Student: Which residue stands out at the binding site of this target, the DUF3310 domain-containing protein?

Tutor: A phenylalanine on one of its helices, which the nanobody surrounds with side chains from both its framework and CDR3. All the structures and binding outcomes we discuss are computed predictions, not measurements.

Student: Here is the target sequence: MSALETQEGGSHYKDLKIQPIEFIHANGIPFAEGSVIKYVTRWRNKNGVADLKKARHFIDLLIELEEKAHG

And here is the starting nanobody: QVQLQESGGGLVQPGGSLRLSCAASGFTISDSALSWVRQAPGEGREWVSSIGRKRSRKYYADSVKGRFTIARDNVKNTLYLLMDSLKSDDTAVYYCARFVMEEGRLQESWGQGTQVTVSS

Predicted complex (target, then binder):
Amino acid sequence: MSALETQEGGSHYKDLKIQPIEFIHANGIPFAEGSVIKYVTRWRNKNGVADLKKARHFIDLLIELEEKAHG
Amino acid sequence: QVQLQESGGGLVQPGGSLRLSCAASGFTISDSALSWVRQAPGEGREWVSSIGRKRSRKYYADSVKGRFTIARDNVKNTLYLLMDSLKSDDTAVYYCARFVMEEGRLQESWGQGTQVTVSS
């Protein structure tokens, strides 16, 4: 039995077919983009709107960095 | 060639204050987006605060807003995190990170971290 199947408590992470960290790691997704994925997938089960605000921050960061690179 | 080195961590009692420093070399600190990210024992890395390029727009996670202040000193090429009203939940290794888009790729540079421990 995998560690993912032994989670207990009020967590709903065991209902996901692929855990966000597995997806992020398997695809070599950088921290900034990975944080968007992590915060958007966990917010209802962890920090609520505060996690959505963290995800929004990283989306804004990525947009700013891309706009600088292209002018 | 890009290097980031954090310092200023330590043991502090709840309600105390610390100033973390991140000395940068190999790039001009005002030309980059910079963040503080922390990692508590047994947890993943969590965003704390960011400062934008040039005009220094500042961003904070809700959990630290009003208690932490991000700042940079362009003369010393150093990023700071001023931490007030520290709580046990702030215990973590604190990293500074640089994010830049080059040739269609996101480049991330990290320091080695500095330990902050808040305990009575």

How do they meet?

Tutor: We number straight along each chain, without an antibody numbering scheme. That phenylalanine is target F31, and binder V37, R45, F99, E108 and W110 gather around it. Binder W47 lies against target K54, H57 and F58, while binder E46 pairs with target K38, R42 and K54. Each mutant is compared with the reference, the best design so far, which at first is this nanobody.

Student: Is L106I, in CDR3, deleterious to binding?

Tutor: No, it is predicted to be neutral, so the reference stays. Isoleucine keeps leucine's contact with target P30 and adds L62 and L65. Binder M101 and R105 also pick up contacts, while binder E108 loses its hydrogen bond to the backbone of target A32. Exchanging these similar hydrophobic side chains seems only to rearrange the packing.

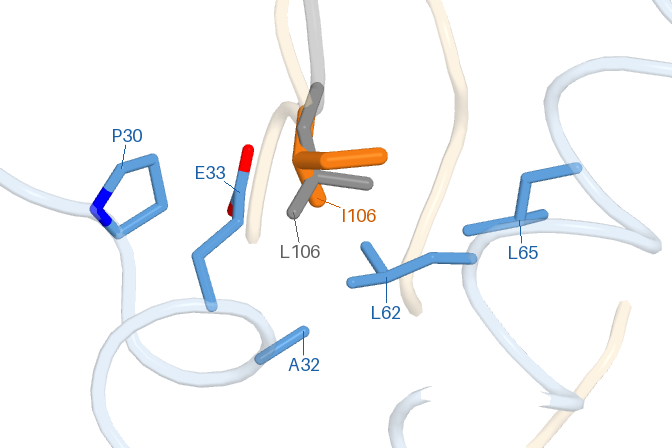
L106I with the old side chain in gray, the new one in orange, and target P30, A32, E33, L62 and L65 in blue. Throughout, dashed lines are the polar contacts of just the one model drawn; the text follows the consensus of the predictions, so the two can differ.

Student: Good or bad for binding: M101Q, also in CDR3?

Tutor: Bad, by the prediction, and methionine stays. It rests on target L65 and A69. Glutamine keeps L65 and hydrogen-bonds to target E66, but gives up A69. The likely lesson is that a polar bond does not repay the loss of a flexible, nonpolar side chain on this patch.

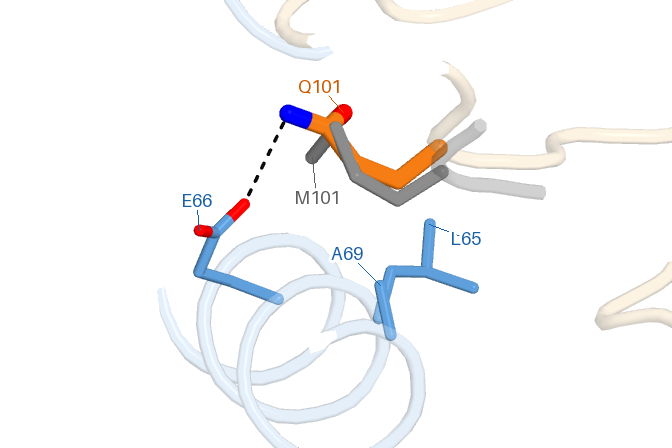
M101Q beside target L65, E66 and A69.

Student: What consequence does E108D, further along CDR3, have for binding?

Tutor: Essentially none is predicted, so glutamate remains. It lies against target P30 and F31 and hydrogen-bonds to the backbone of F31 and A32. Aspartate, one carbon shorter, only grazes F31. Elsewhere, binder F99 leaves target A32, and binder E46 gains a salt bridge to target K46. Glutamate's backbone bonds appear dispensable.

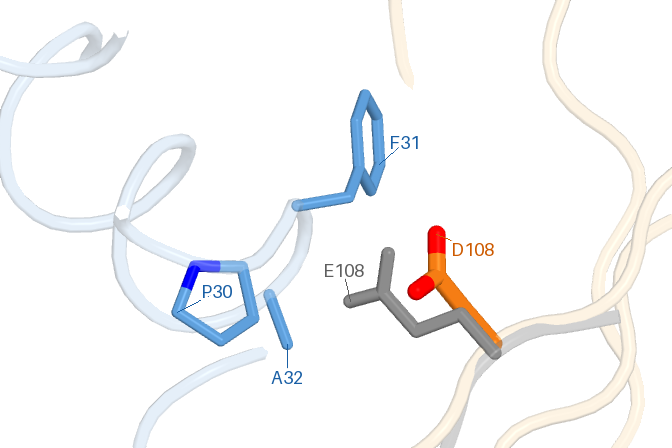
E108D with target P30, F31 and A32.

Student: Is the M101E mutant predicted to strengthen or weaken binding?

Tutor: To weaken it greatly, and it is discarded. Methionine covers target L65 and A69, but the mutant cannot be placed reliably on the target, so there are no new contacts to read. Plausibly, a negative charge is unwelcome on a nonpolar patch beside target E66, which would fit the milder setback with uncharged glutamine.

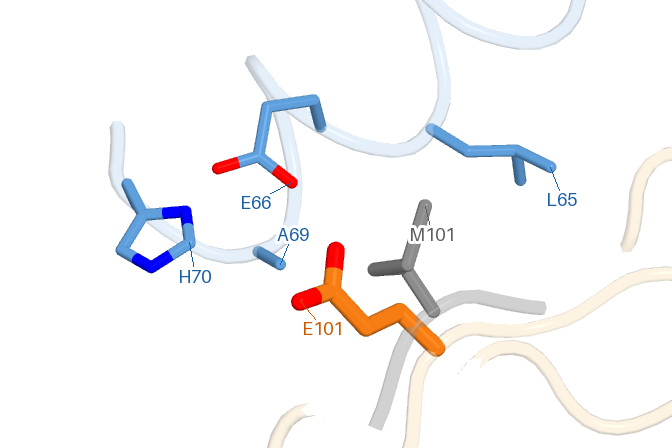
M101E shown with target L65, E66, A69 and H70.

Student: Does G52L, in CDR2, harm binding?

Tutor: No, it is predicted to help, and this mutant becomes the reference. Glycine has no lasting contact with the target, whereas leucine settles against target L61 and E64. Binder R53 and K54 gain backbone hydrogen bonds to E64, and binder S50 packs against target H57. Leucine probably fills unused space over the helix, and it may steady the loop too.

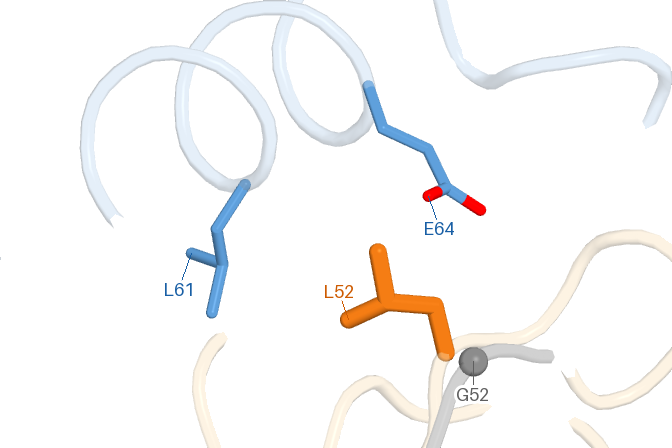
G52L next to target L61 and E64.

Student: Is R53W, the neighboring position, good or bad for binding?

Tutor: Good, in the prediction, making G52L/R53W the reference. Arginine touches target K68 and bonds through its backbone to target E64. Tryptophan spreads across E64, L65 and K68, still with a hydrogen bond to E64. Salt bridges appear from binder D31 to target K68 and from binder R57 to target E64, and binder F99 reaches L65, though binder L52 and K54 lose their E64 contacts. The gain could come from broader packing or from removing a positive charge beside a lysine.

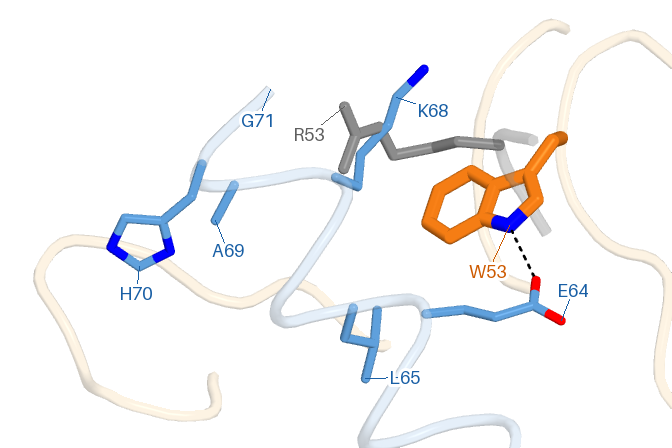
R53W with target E64, L65, K68 and A69.

Student: What does W53G do to binding?

Tutor: Predicted binding hardly changes, and tryptophan stays. Its packing on target E64, L65 and K68 shrinks to a faint touch on E64, although binder L52 regains E64 and binder D31 makes a backbone hydrogen bond to K68. Since having no side chain serves about as well, the earlier gain probably owes more to losing arginine than to adding a ring.

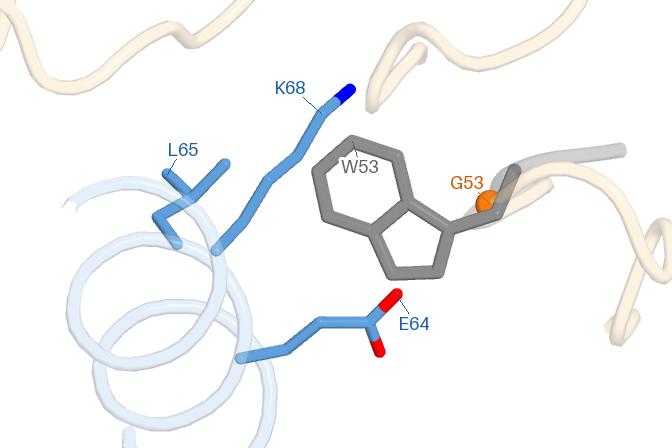
W53G alongside target E64, L65 and K68.

Student: Should we expect R57N, also in CDR2, to strengthen or weaken binding?

Tutor: Neither; predicted binding stays about the same, as does the reference. Arginine forms a salt bridge with target E64, and asparagine finds no consistent partner. That bridge seems to add little, as often happens when water competes for surface charges.

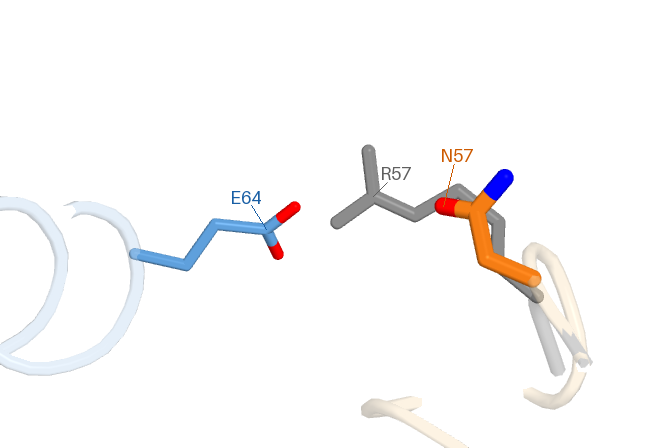
R57N and target E64.

Student: Is E108D deleterious on the G52L/R53W background?

Tutor: No, it is computed to be neutral again and is not adopted. Glutamate's packing and backbone bonds around target P30, F31 and A32 give way to a glancing contact with F31. No new salt bridge appears elsewhere this time, so the tolerance apparently does not depend on one.

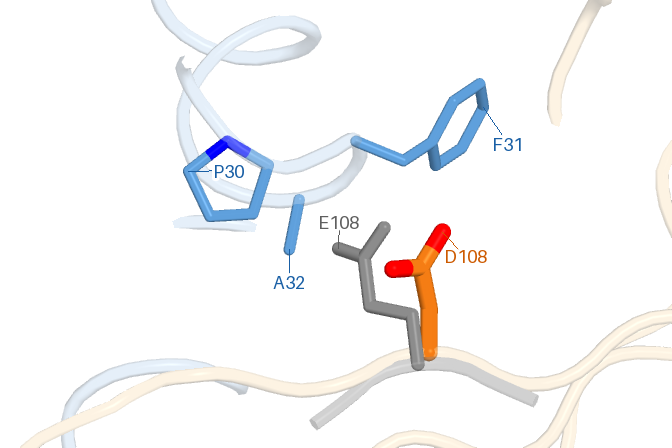
E108D near target P30, F31 and A32.

Student: Good or bad for binding: L106F?

Tutor: The prediction says bad, so leucine stays. In this reference it touches target P30 and E33. Phenylalanine keeps E33 and reaches L62 and L65 but leaves P30, while binder E108 loses its hold on target P30 and A32. The ring may be too bulky for this spot, even though it touches more residues.

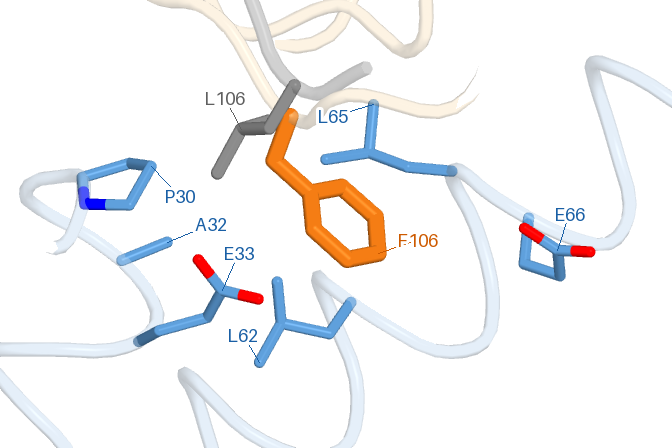
L106F among target P30, E33, L62 and L65.

Student: What consequence does E108G have for binding?

Tutor: Predicted binding becomes much weaker, and the mutation is dropped. Glycine keeps none of glutamate's contacts with target P30, F31 and A32. Binder E46 also loses its bridge to target K38, binder F99 leaves A32, and binder L106 shifts from target E33 to A32. Lost contacts at 108 alone do not explain this, because aspartate sheds most of them harmlessly. Perhaps the acidic group matters, or glycine makes the loop too flexible.

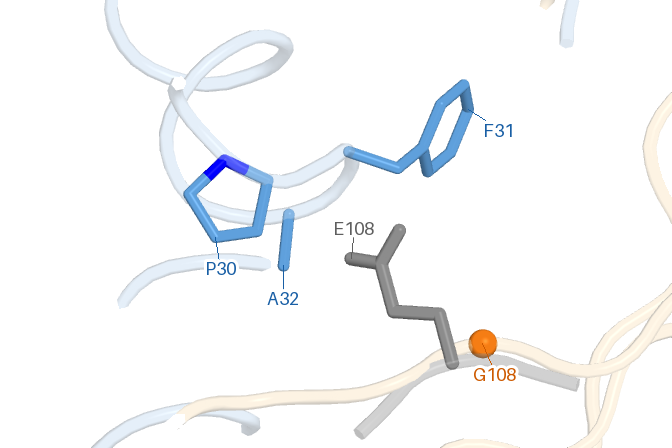
E108G beside target P30, F31 and A32.

Student: Is L106T predicted to strengthen or weaken binding?

Tutor: To strengthen it, and the reference becomes G52L/R53W/L106T. Leucine merely leans on target P30 and E33, whereas threonine keeps P30 and hydrogen-bonds to E33. Binder M101 gains target E66, while binder F99 loses target A32 and binder E108 loses P30 and its bond to A32. A small side chain with a hydroxyl plausibly suits the carboxylate of E33 better than a hydrocarbon does.

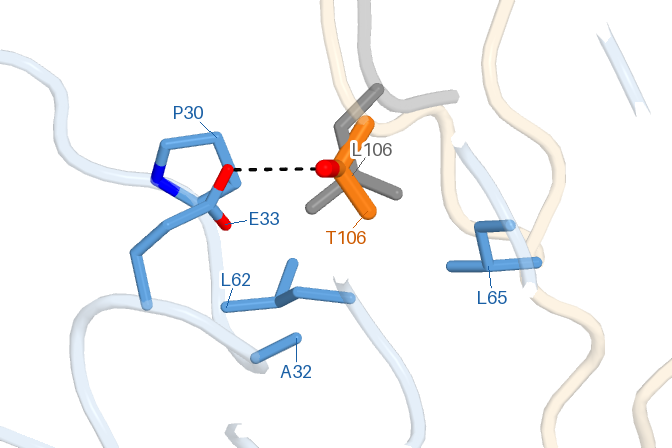
L106T with target P30, A32, E33, L62 and L65.

Student: Is W53M detrimental to binding?

Tutor: No, it is modelled as neutral, and the reference holds. Methionine covers target E64, L65 and K68 as tryptophan does, and bonds to E64 through its backbone. The salt bridges from binder D31 and R57 disappear, while binder A33, L52 and K54 gain contacts on the same target helix. The loop seems to have several comparable ways to sit there.

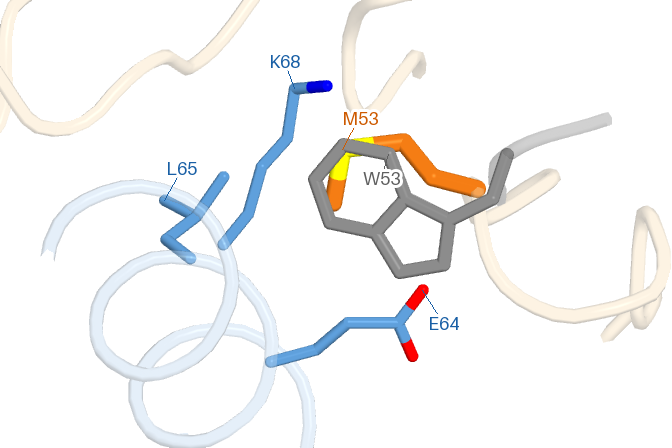
W53M against target E64, L65 and K68.

Student: Would T106S be good or bad for binding?

Tutor: Neither, according to the prediction, so threonine is retained. Serine lacks threonine's methyl group and loses target P30, but preserves the hydrogen bond to target E33, and binder F99 regains target A32. This supports the hydroxyl as the useful feature.

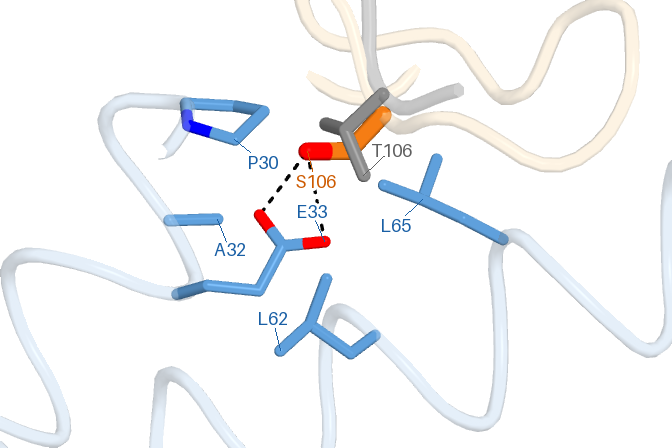
T106S near target P30, A32 and E33.

Student: How does W53G affect binding with threonine at 106?

Tutor: Computed binding is again about unchanged, and tryptophan remains. Glycine gives up the packing on target E64, L65 and K68 but makes a backbone hydrogen bond to E64. As before, binder D31 and L52 add contacts with K68 and E64, which may compensate.

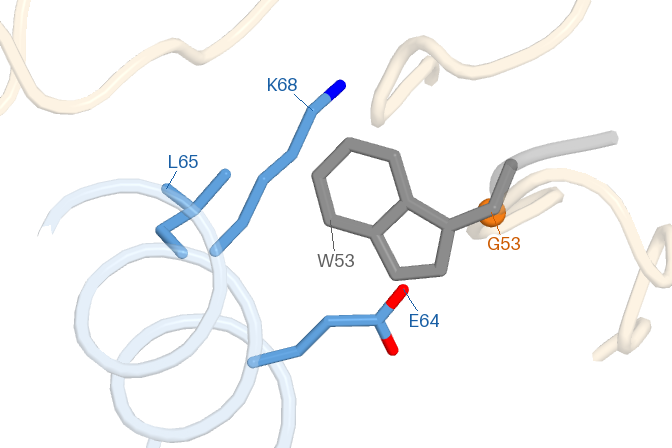
W53G shown with target E64, L65 and K68.

Student: Does E108D strengthen or weaken predicted binding in this reference?

Tutor: Neither, so we keep glutamate. Here it packs against target F31 and bonds to that residue's backbone, while aspartate just brushes P30 and F31. Binder F99 regains target A32, and binder R57 loses its bridge to target E64. Either acid seems adequate on each of these backgrounds.

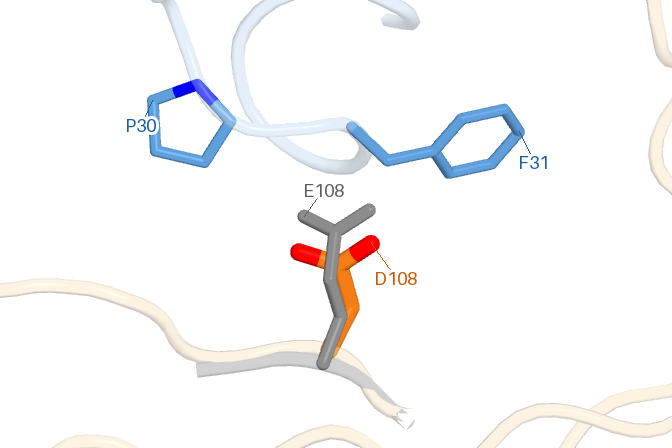
E108D next to target P30 and F31.

Student: Is W53F deleterious to binding?

Tutor: No, the predicted effect is neutral, and it is not carried forward. Phenylalanine lies over target E64, L65 and K68 but lacks tryptophan's hydrogen bond to E64, and binder M101 slips off target E66. Neither lost contact appears essential.

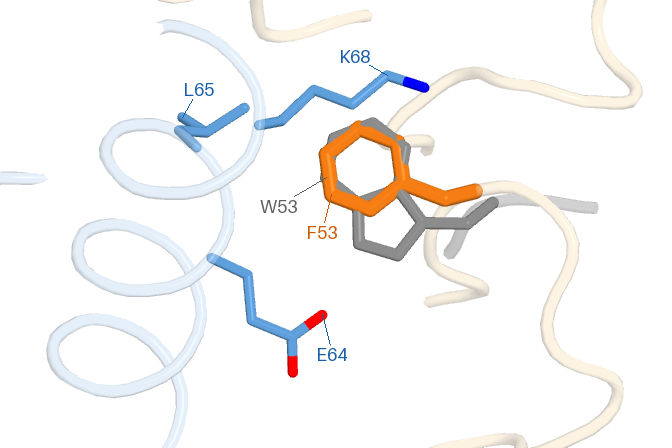
W53F beside target E64, L65 and K68.

Student: Good or bad for binding: T106M?

Tutor: It is predicted to be bad, so threonine stays. Methionine keeps target P30 and reaches L65, but forfeits the hydrogen bond to target E33. Binder M101 loses target E66, and the contacts that binder F99 and E108 recover around target A32 do not make up the difference. This fits a preference for a small hydrogen-bond donor.

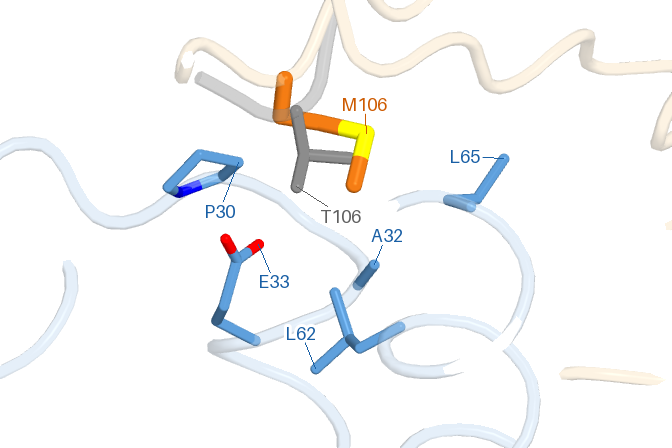
T106M among target P30, E33, L62 and L65.

Student: What consequence does D31E, in CDR1, have for binding?

Tutor: None to speak of is predicted, and aspartate stays. It forms a salt bridge with target K68, which the longer glutamate scarcely contacts. Like the bridge from binder R57, this one seems to contribute little.

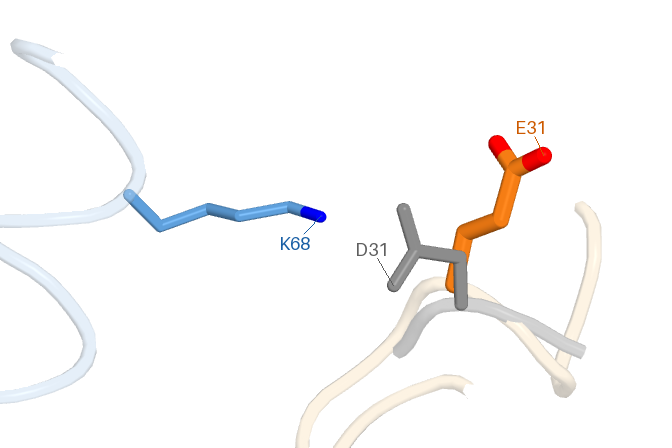
D31E and target K68.

Student: Which design comes out best overall?

Tutor: G52L/R53W/L106T, which ranks far above the start in predicted binding and has a confidently modelled interface. Its sequence is: QVQLQESGGGLVQPGGSLRLSCAASGFTISDSALSWVRQAPGEGREWVSSILWKRSRKYYADSVKGRFTIARDNVKNTLYLLMDSLKSDDTAVYYCARFVMEEGRTQESWGQGTQVTVSS

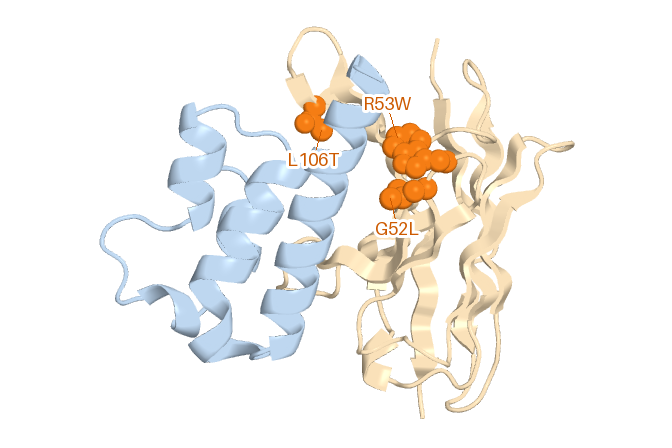
The whole final complex, with the target in pale blue, the binder in pale orange and the side chains that differ from the start as orange spheres.

Student: So what does this target want from a binder?

Tutor: The predictions favor designs that enclose target F31 with binder V37, R45, F99, E108 and W110, set binder W47 and Y59 against target H57, and offer the acids E46 and D62 to the target's basic residues. Apart from 108, those positions are never varied, so their importance is inferred from contacts alone.

Among the varied binder positions, the predictions favor leucine at 52 against target L61, methionine at 101 over target L65 and A69, threonine or serine at 106 to bond with target E33, and either acid at 108. Position 53 accepts uncharged residues from glycine to tryptophan, and the salt bridges from binder 31 and 57 look optional. The things to avoid are glycine at 52, arginine at 53 beside target K68, large hydrophobic side chains at 106, glutamine at 101 and, above all, glutamate at 101 or glycine at 108.